The target was an ADF-H domain-containing protein from Eurotiomycetidae.

Target sequence: MLTPSSTRLIPGYTHSPPETKEQLRKFRLTTSRAKDAQARIYIIDAKNQEIRAQDDEVYTNMEDLADDLPESSPRFILLSHPLTLGDGRVSVPYVMLYYMPVNCNPSQRMMYAGAVELMRNTAEVNRVIEVHEDEDIISIKSQLGGTD

Starting antibody Fv, with VH and VL each numbered sequentially: VH: DVQLQESGPSLVKPSQTLSLTCSVTGDLSRIRSWSWIRKFPGNRLEYMGYVEYGGYINYNPSLKSRISITRDTSKNQYYLDLNSVTTEDTATYYCANLLLGYWGQGTLVTVSA VL: DIVLTQSPATLSVTPGNSVSLSCRASQSVGNYLHWYQQKSHESPRLLIKAASTLVSGIPSRFSGSGSGTDFTLSINSVETEDFGMYFCQQDNSQPITFGGGTKLEIK

Here is the predicted structure of the unmutated complex.
């Protein structure tokens, strides 16, 4: 792996630092036993060409998550969402929400689209759900198969 | 290591549809979008449109209802259709991944009776 | 559409001298301005990303500066292989647009 100097760029190259990978692994493992939804927001740090957590916030409420998303910038969101299925079984799907707002500029759109597979692999998540606006996030439970 | 290659006819008659294919080979793990750009005589470059792996499409409004960009991800091929061409559509056509700066060699298409 | 105006249209230079090429945007594009080189019978080659970031593999005699509406590509000590067309491109706003180009030629 080439790491550019402070004055050089490998175009479109984004990497996953070891600390980001470990943080994601711990999040996935600890949320599988949780009784509440838990979500974290991840970004591409374009200056350093790396994936990292936006901050330390863990969301347990989809409305609060939706309220904090920027109107014009994409985000990767890791979500663990406990559900009761139609047959009464409890399921805890672990998915990535690929937040791509309609007002996103072309440069950021291309950057995130180019990194979505890397992020999926880094987070070790199989299911990616593209979302565009607050309602998609607030109503995510039904898309995951919950009956409430 | 990625290669893009344009293919299609070099001569198209006015009022017909210009159809081009972009074939992509190499490491495709980071290639998630494809653009069509053309260069007119006189060295003017025009962005035509772009498609993502997931199906999102953006067209230059200047080409509005004449352009169609489609893809077949199983073949790693990306297609341009430009309807109702005139001699003003004579240009070298490129496919590109603008994020990574990869461009095909370009193919000259002449529109002539 | 955002118009990118490049000047001069043609720049004649003796190898070894330094040059600056201008790109002016009709409205702010932040730092979402990129520079390409295109030689005869070749495809565009990305030189500078995001106004000032040199692309790996591009010689260090190339540099970029500016933000917002006024951008400059500088070539320190032009070499014979540098002659050709230079384009700026913005992707701050749809549609993506290119400048009209500057031809760099031998004096």
């Amino acid at each position: 792996m080439l790491t550019p100097s402070s004055t050089r760029l490998i175009p479109g190259y984004t990497h996953s630092p070891p600390e980001t990978k470990e943080q994601l692994r711990k999040f996935r493992l600890t949320t599988s036993r949780a009784k509440d939804a838990q979500a974290r927001i991840y970004i591409i740090d374009a200056k350093n060409q790396e994936i990292r957590a936006q901050d330390d916030e863990v969301y347990t409420n989809m409305e609060d998550l939706a309220d904090d998303l920027p109107e014009s910038s994409p985000r990767f969101i890791l979500l663990s969402h406990p559900l009761t299925l139609g047959d009464g079984r409890v399921s805890v799907p672990y998915v990535m929400l690929y937040y791509m707002p309609v007002n996103c500029n072309p440069s950021q759109r291309m950057m995130y689209a180019g990194a979505v597979e890397l992020m999926r692999n880094t987070a070790e998540v199989n299911r990616v759900i593209e979302v565009h606006e607050d309602e998609d996030i607030i109503s995510i439970k039904s898309q995951l198969g919950g009956t409430d | 290591d990625v290669q893009l290659q344009e293919s299609g006819p070099s001569l198209v008659k006015p009022s017909q549809t210009l159809s081009l294919t972009c074939s992509v080979t190499g490491d495709l793990s980071r290639i998630r979008s494809w653009s069509w750009i053309r260069k007119f005589p006189g060295n003017r470059l025009e962005y035509m449109g772009y498609v993502e792996y997931g199906g999102y499409i953006n067209y230059n409004p200047s080409l509005k209802s004449r352009i169609s960009i489609t893809r077949d991800t199983s073949k790693n091929q990306y297609y341009l259709d430009l309807n109702s061409v005139t001699t003003e559509d004579t240009a070298t056509y490129y496919c590109a991944n603008l994020l990574l700066g990869y461009w095909g060699q370009g193919t000259l298409v002449t529109v002539s009776a | 559409d955002i118009v990118l105006t490049q000047s001069p249209a043609t720049l004649s230079v003796t190898p070894g001298n330094s040059v600056s090429l201008s790109c002016r945007a009709s409205q702010s594009v932040g730092n979402y301005l990129h520079w390409y080189q295109q030689k005869s019978h070749e495809s565009p080659r990305l030189l500078i990303k995001a106004a000032s970031t040199l692309v790996s593999g591009i010689p260090s005699r190339f540099s970029g500066s500016g933000s917002g509406t006024d951008f400059t590509l500088s070539i320190n000590s032009v070499e014979t292989e540098d002659f050709g067309m230079y384009f700026c491109q913005q992707d701050n706003s749809q549609p993506i647009t290119f400048g009209g180009g500057t031809k760099l030629e031998i004096k």

All structures and changes in binding described here were computed, not measured.

The first mutant was VH E52->K/VH L99->N. VH E52 formed a salt bridge with target R109 and touched A113, while VH L99 lay against target G12, M110 and M111. The change was predicted to hurt binding badly, so the starting design remained the baseline. No reliable pose emerged, but a lysine facing target R109 would plausibly turn attraction into repulsion.

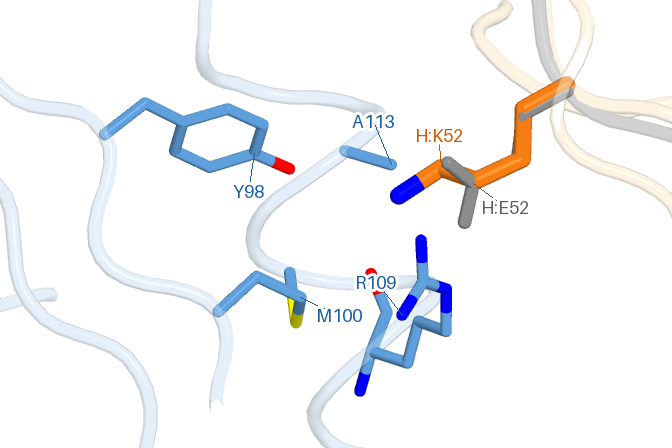
VH E52->K overlaid on the baseline pose near target R109 and A113, with the old side chain gray, the new one orange and target residues blue. Throughout, dashed lines are the polar contacts of just the one model drawn; the description keeps to bonds found in a majority of the models.

Next came VH R30->M/VL T53->P. VH R30 touched target Y13 and hydrogen-bonded to the T14 backbone, and VL T53 rested on target L9. Binding would probably be improved, and this mutant became the baseline. The methionine only grazed target G12 and Y13, while the proline kept the L9 contact. These contacts did not explain the gain, though proline may have stiffened its loop in a useful shape.

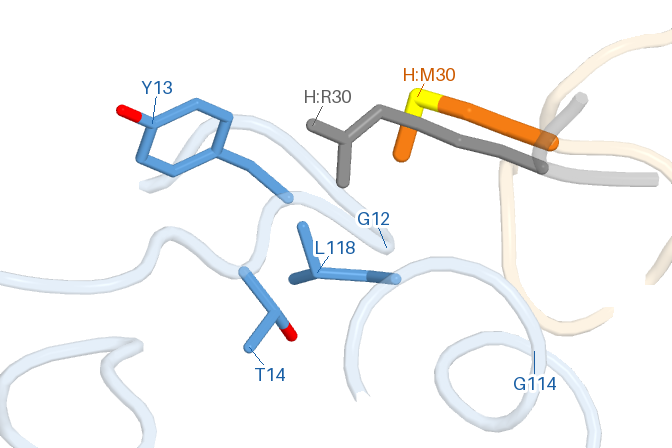
VH R30->M beside target G12, Y13, T14 and L118.

VH Y50->F/VL P53->L altered the residues lying against target M110 and L9, respectively. The modelled interface was worse than the baseline's, and neither mutation was kept. The leucine still met target L9, but the phenylalanine left M110 and only brushed R109. Losing that packing may have been the cost, although removing the proline could also have mattered.

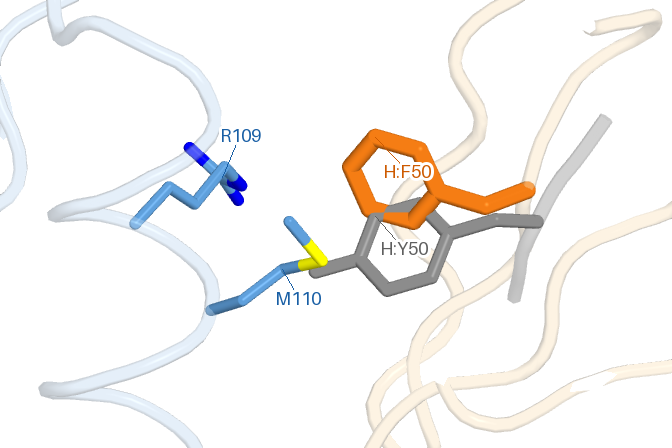
VH Y50->F beside target R109 and M110.

In VH Y56->F/VH L100->R, the original tyrosine leaned on target R109 and the leucine on target G12. With these mutations, the antibody was expected to be a far inferior binder, and the baseline stood. It docked differently, with VH F56 against target P93, R127, G145 and G146. VH R100 formed a salt bridge with target E124 and a hydrogen bond to the N121 backbone. The added charge may have favored this other site, but new contacts there were evidently a poor exchange for the original fit.

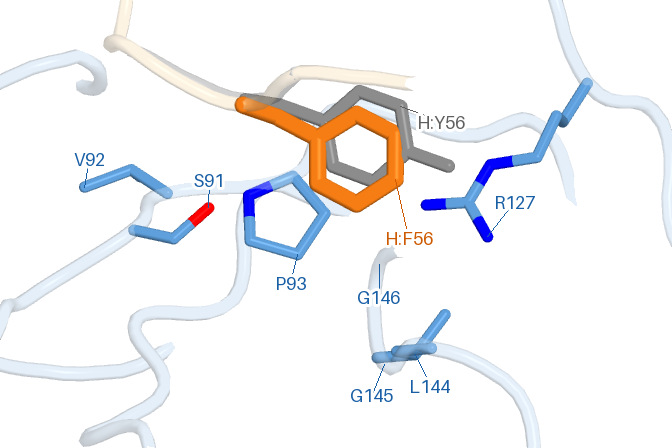
VH Y56->F near target P93, R127, G145 and G146, with the old binder overlaid on the mutant's pose.

VL Y32->W/VL P53->V/VL N92->W changed all three light-chain loops. VL Y32 contacted target N105 and S107, VL P53 met target L9, and VL N92 skimmed target N105 and P106. The combination appeared highly detrimental to predicted binding and was dropped. The antibody could not be placed with confidence. Two tryptophans may have crowded the start of the target helix, though the valine's part was unknown.

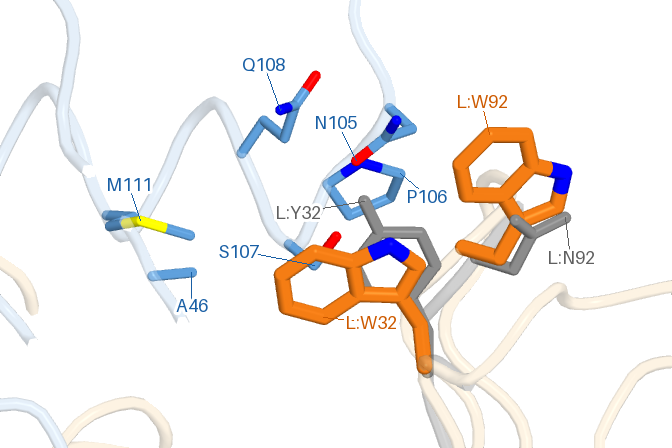
VL Y32->W/VL N92->W around target N105, P106, S107 and Q108.

VH E52->I/VL D91->R replaced two acidic residues. VH E52 paired with target R109, while VL D91 hydrogen-bonded to target S107 and nestled against S107 and M110. The prediction was a large loss of binding, leaving the baseline unchanged. There was no trustworthy pose to inspect. However, isoleucine cannot form a salt bridge, and a long, positive arginine probably suited the aspartate's site poorly.

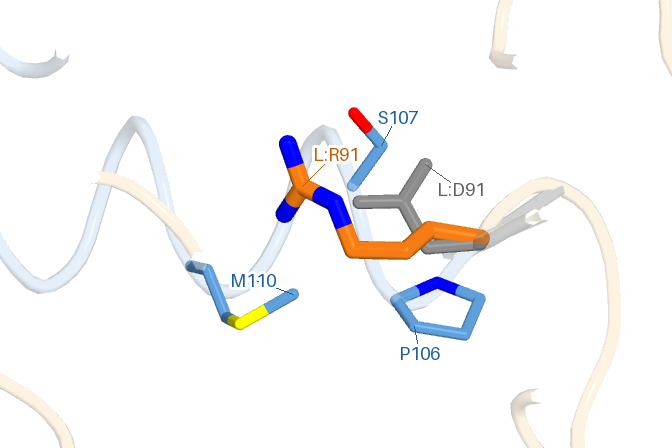
VL D91->R overlaid on the baseline pose beside target P106, S107 and M110.

The next mutant was VH Y50->E/VL S56->Y. VH Y50 pressed against target M110, and VL S56 shared a backbone hydrogen bond with target L9. The change hurt computed binding severely and was discarded. The backbone bond survived, but the glutamate hardly reached target M110. A charged group was probably a poor neighbor for that nonpolar side chain, and the bulk of VL Y56 may have added to the cost.

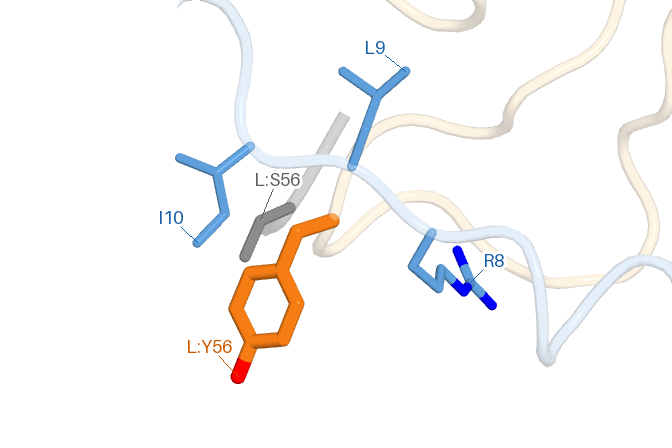
VL S56->Y beside target R8, L9 and I10.

VH R32->S/VH L99->N/VL V55->I followed. VH R32 lay across target A113 and G114, and VH L99 touched target G12, M110 and M111. VL V55 contacted target P11 and hydrogen-bonded through its backbone to target R8. Binding was expected to improve, and all three mutations joined the baseline.

The serine hydrogen-bonded to the backbone of target A113 and G114, the asparagine kept the M110 contact, and the isoleucine added one with L9. Small alanine and glycine residues leave a helix backbone accessible, which may have suited a short polar partner. No single mutation could take the credit, but the presence of VH L99->N here suggested that VH E52->K had been the first mutant's main problem.

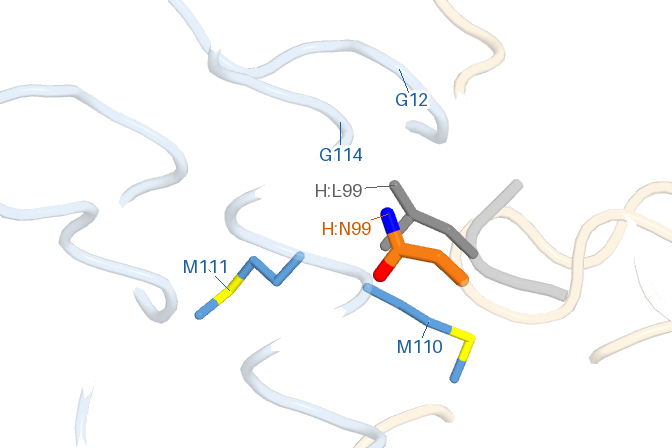
VH L99->N among target G12, M110, M111 and G114.

In VH Y50->Q/VL L54->W, the tyrosine's partner was again target M110. VL L54 rested on target R8 and made backbone hydrogen bonds with T7 and L9. The predicted interface was far poorer, so the baseline was retained. The glutamine scarcely met target M110, and the tryptophan only grazed T7 and L9, without either backbone bond. The large ring may have disturbed the backbone pairing while the glutamine weakened nonpolar packing.

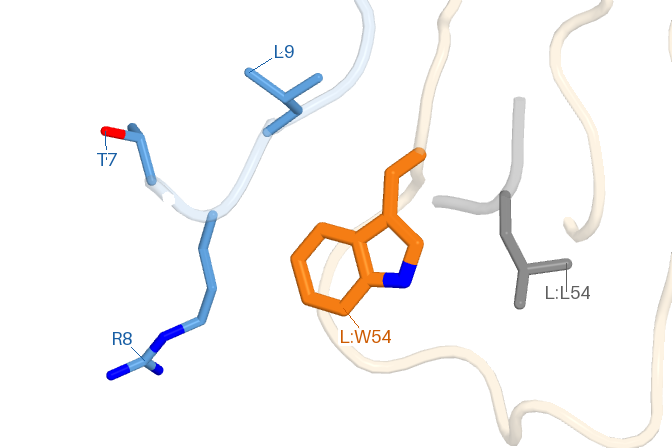
VL L54->W beside target T7, R8 and L9, with the old binder overlaid on the mutant's pose.

VH Y50->I/VH L100->G replaced the same tyrosine at target M110, along with a leucine touching target P11 and G12. With both installed, the antibody was predicted to be a superior binder and became the baseline. Unlike the earlier replacements, isoleucine stayed packed against target M110. The glycine made little contact itself, but VH N99 gained a backbone hydrogen bond with target G12, and VL L46 met target P11. Removing the leucine side chain may have let the loop settle closer, although the two mutations' effects could not be separated.

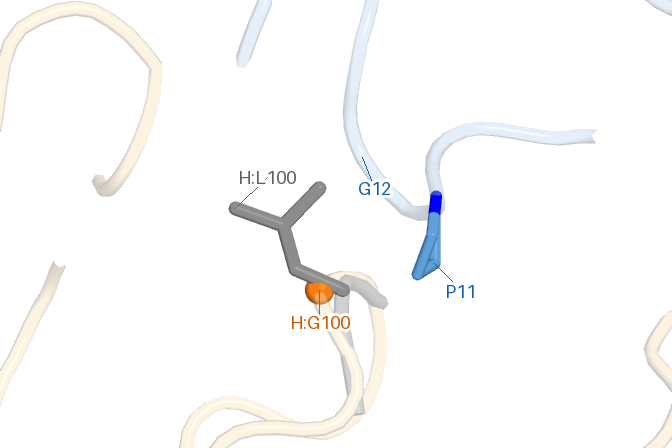
VH L100->G beside target P11 and G12.

VH E52->W/VL S93->W changed the salt-bridge partner of target R109 and a serine that lightly touched target P106. The pair appeared very harmful to modelled binding and was not kept. No dependable pose was found. As with lysine and isoleucine at this VH position, losing the negative charge was a likely cause, here perhaps compounded by bulk.

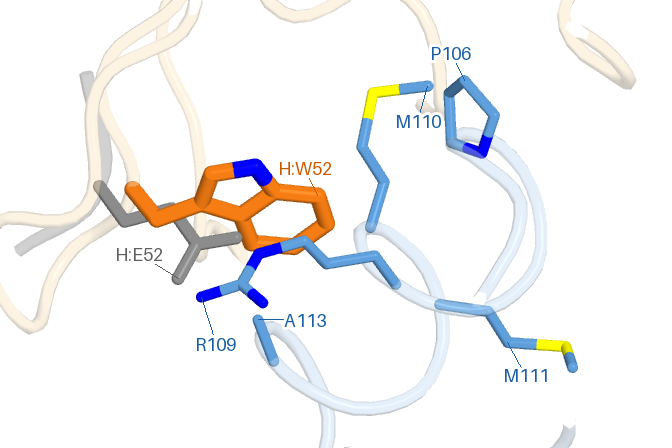
VH E52->W overlaid on the baseline pose near target R109, M110 and A113.

VH S32->R/VH G100->L brought back two starting residues. The serine hydrogen-bonded to target A113 and G114, and the glycine sat at the edge of target P11 and G12. The computed outcome was a loss of binding, and the baseline held. The arginine lay against the same helix residues without those hydrogen bonds. The leucine touched target G12, but VH N99 lost its backbone bond there. This supported the idea that small residues allowed better hydrogen bonding to the target backbone.

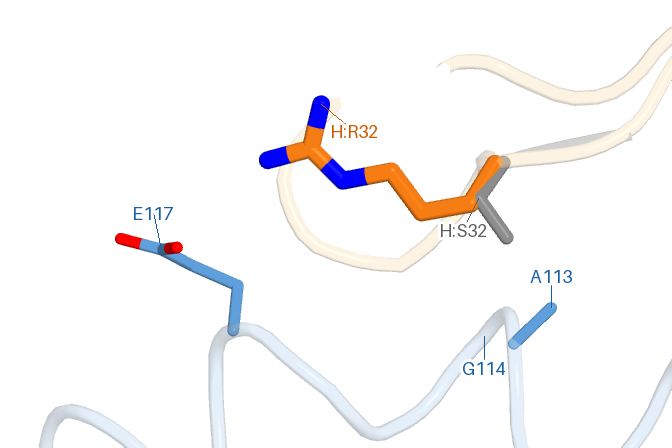
VH S32->R beside target A113, G114 and E117.

Another mutant combined VH S33->T/VL S56->T/VL D91->A. VH S33 brushed target M110, VL S56 paired with the target L9 backbone, and VL D91 engaged target S107 and M110. The change was predicted to weaken binding greatly and was set aside. VH T33 gained packing with target M110, and VL T56 added a hydrogen bond to target L9. The alanine kept the backbone bond to target S107 but lost the other hydrogen bond and the M110 contact, while VH N99 lost its bond to target G12. Those losses probably outweighed the additions.

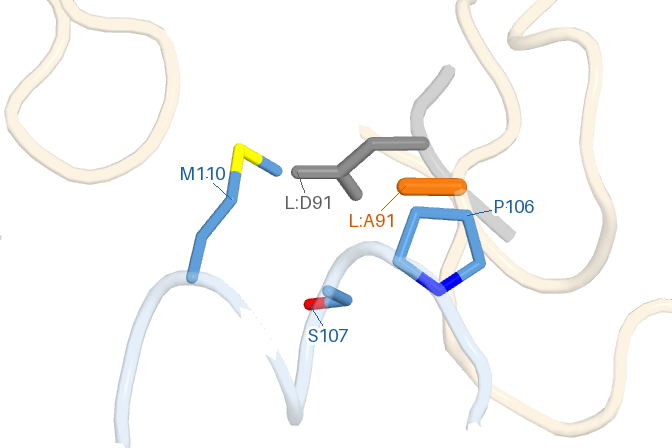
VL D91->A beside target P106, S107 and M110.

In VL Y32->D/VL K49->N/VL I96->P, the original tyrosine covered target N105, S107 and Q108, hydrogen-bonding to Q108. The lysine grazed target L9 and P11, and the isoleucine rested on target P106. Binding was expected to be severely compromised, and the baseline stayed. The pose was too uncertain to interpret, though shorter side chains may have stripped packing from the start of the target helix.

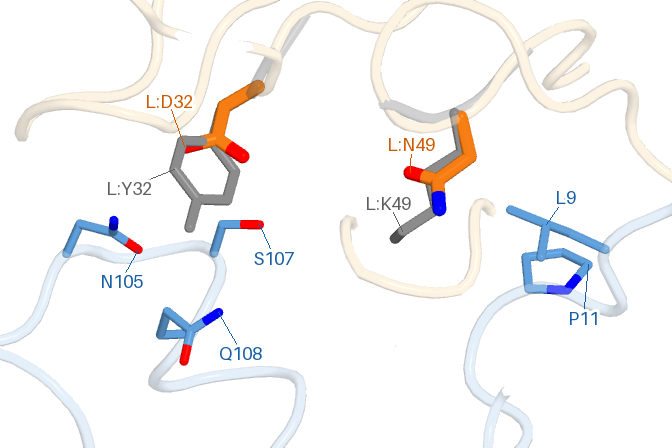
VL Y32->D/VL K49->N overlaid on the baseline pose near target L9, P11, N105, S107 and Q108.

The best design overall carried VH R30->M/R32->S/Y50->I/L99->N/L100->G and VL T53->P/V55->I. It had a confidently modelled interface and was predicted to bind far better than the starting antibody.

Final sequence: VH: DVQLQESGPSLVKPSQTLSLTCSVTGDLSMISSWSWIRKFPGNRLEYMGIVEYGGYINYNPSLKSRISITRDTSKNQYYLDLNSVTTEDTATYYCANLNGGYWGQGTLVTVSA VL: DIVLTQSPATLSVTPGNSVSLSCRASQSVGNYLHWYQQKSHESPRLLIKAASPLISGIPSRFSGSGSGTDFTLSINSVETEDFGMYFCQQDNSQPITFGGGTKLEIK

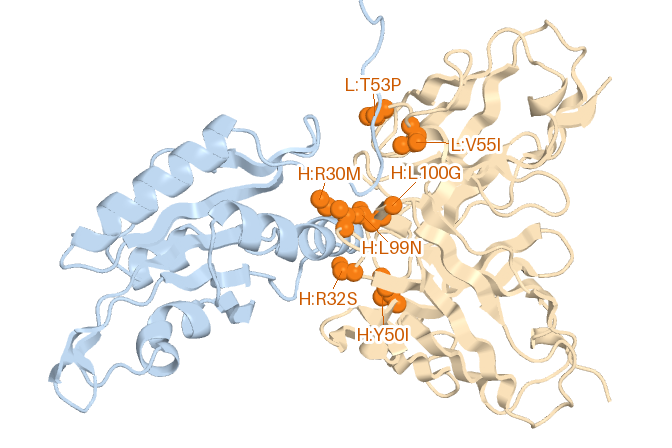
The final complex, with the target pale blue, the binder pale orange and side chains that differ from the start as orange spheres.

The predictions favored a binder that held both the target's helical stretch from P106 to L118 and its loop from R8 to G12. Along the helix, they favored an acidic VH E52 and an aromatic VH Y56 at target R109, a well-fitting nonpolar residue such as VH I50 at target M110, and a small polar VH S32 at target A113 and G114. VL D91 and the aromatic VL Y32 supplied hydrogen bonds to target S107 and Q108. Nonpolar VL I96 and VH M30 covered target P106 and L118 at either end.

Along the loop, the favored design used the backbones of VL residues 54 to 56 and 58 to hold target R8 and L9, with nonpolar VL P53 and VL I55 against target L9 and P11. VH G100 seemed to leave room for VH N99 to bond with target G12. Although mutations were always tested in groups, the predictions argued against removing either key acid, putting glutamate or glutamine at VH position 50, placing large side chains at VH positions 32 and 100, or crowding the interface with tryptophan.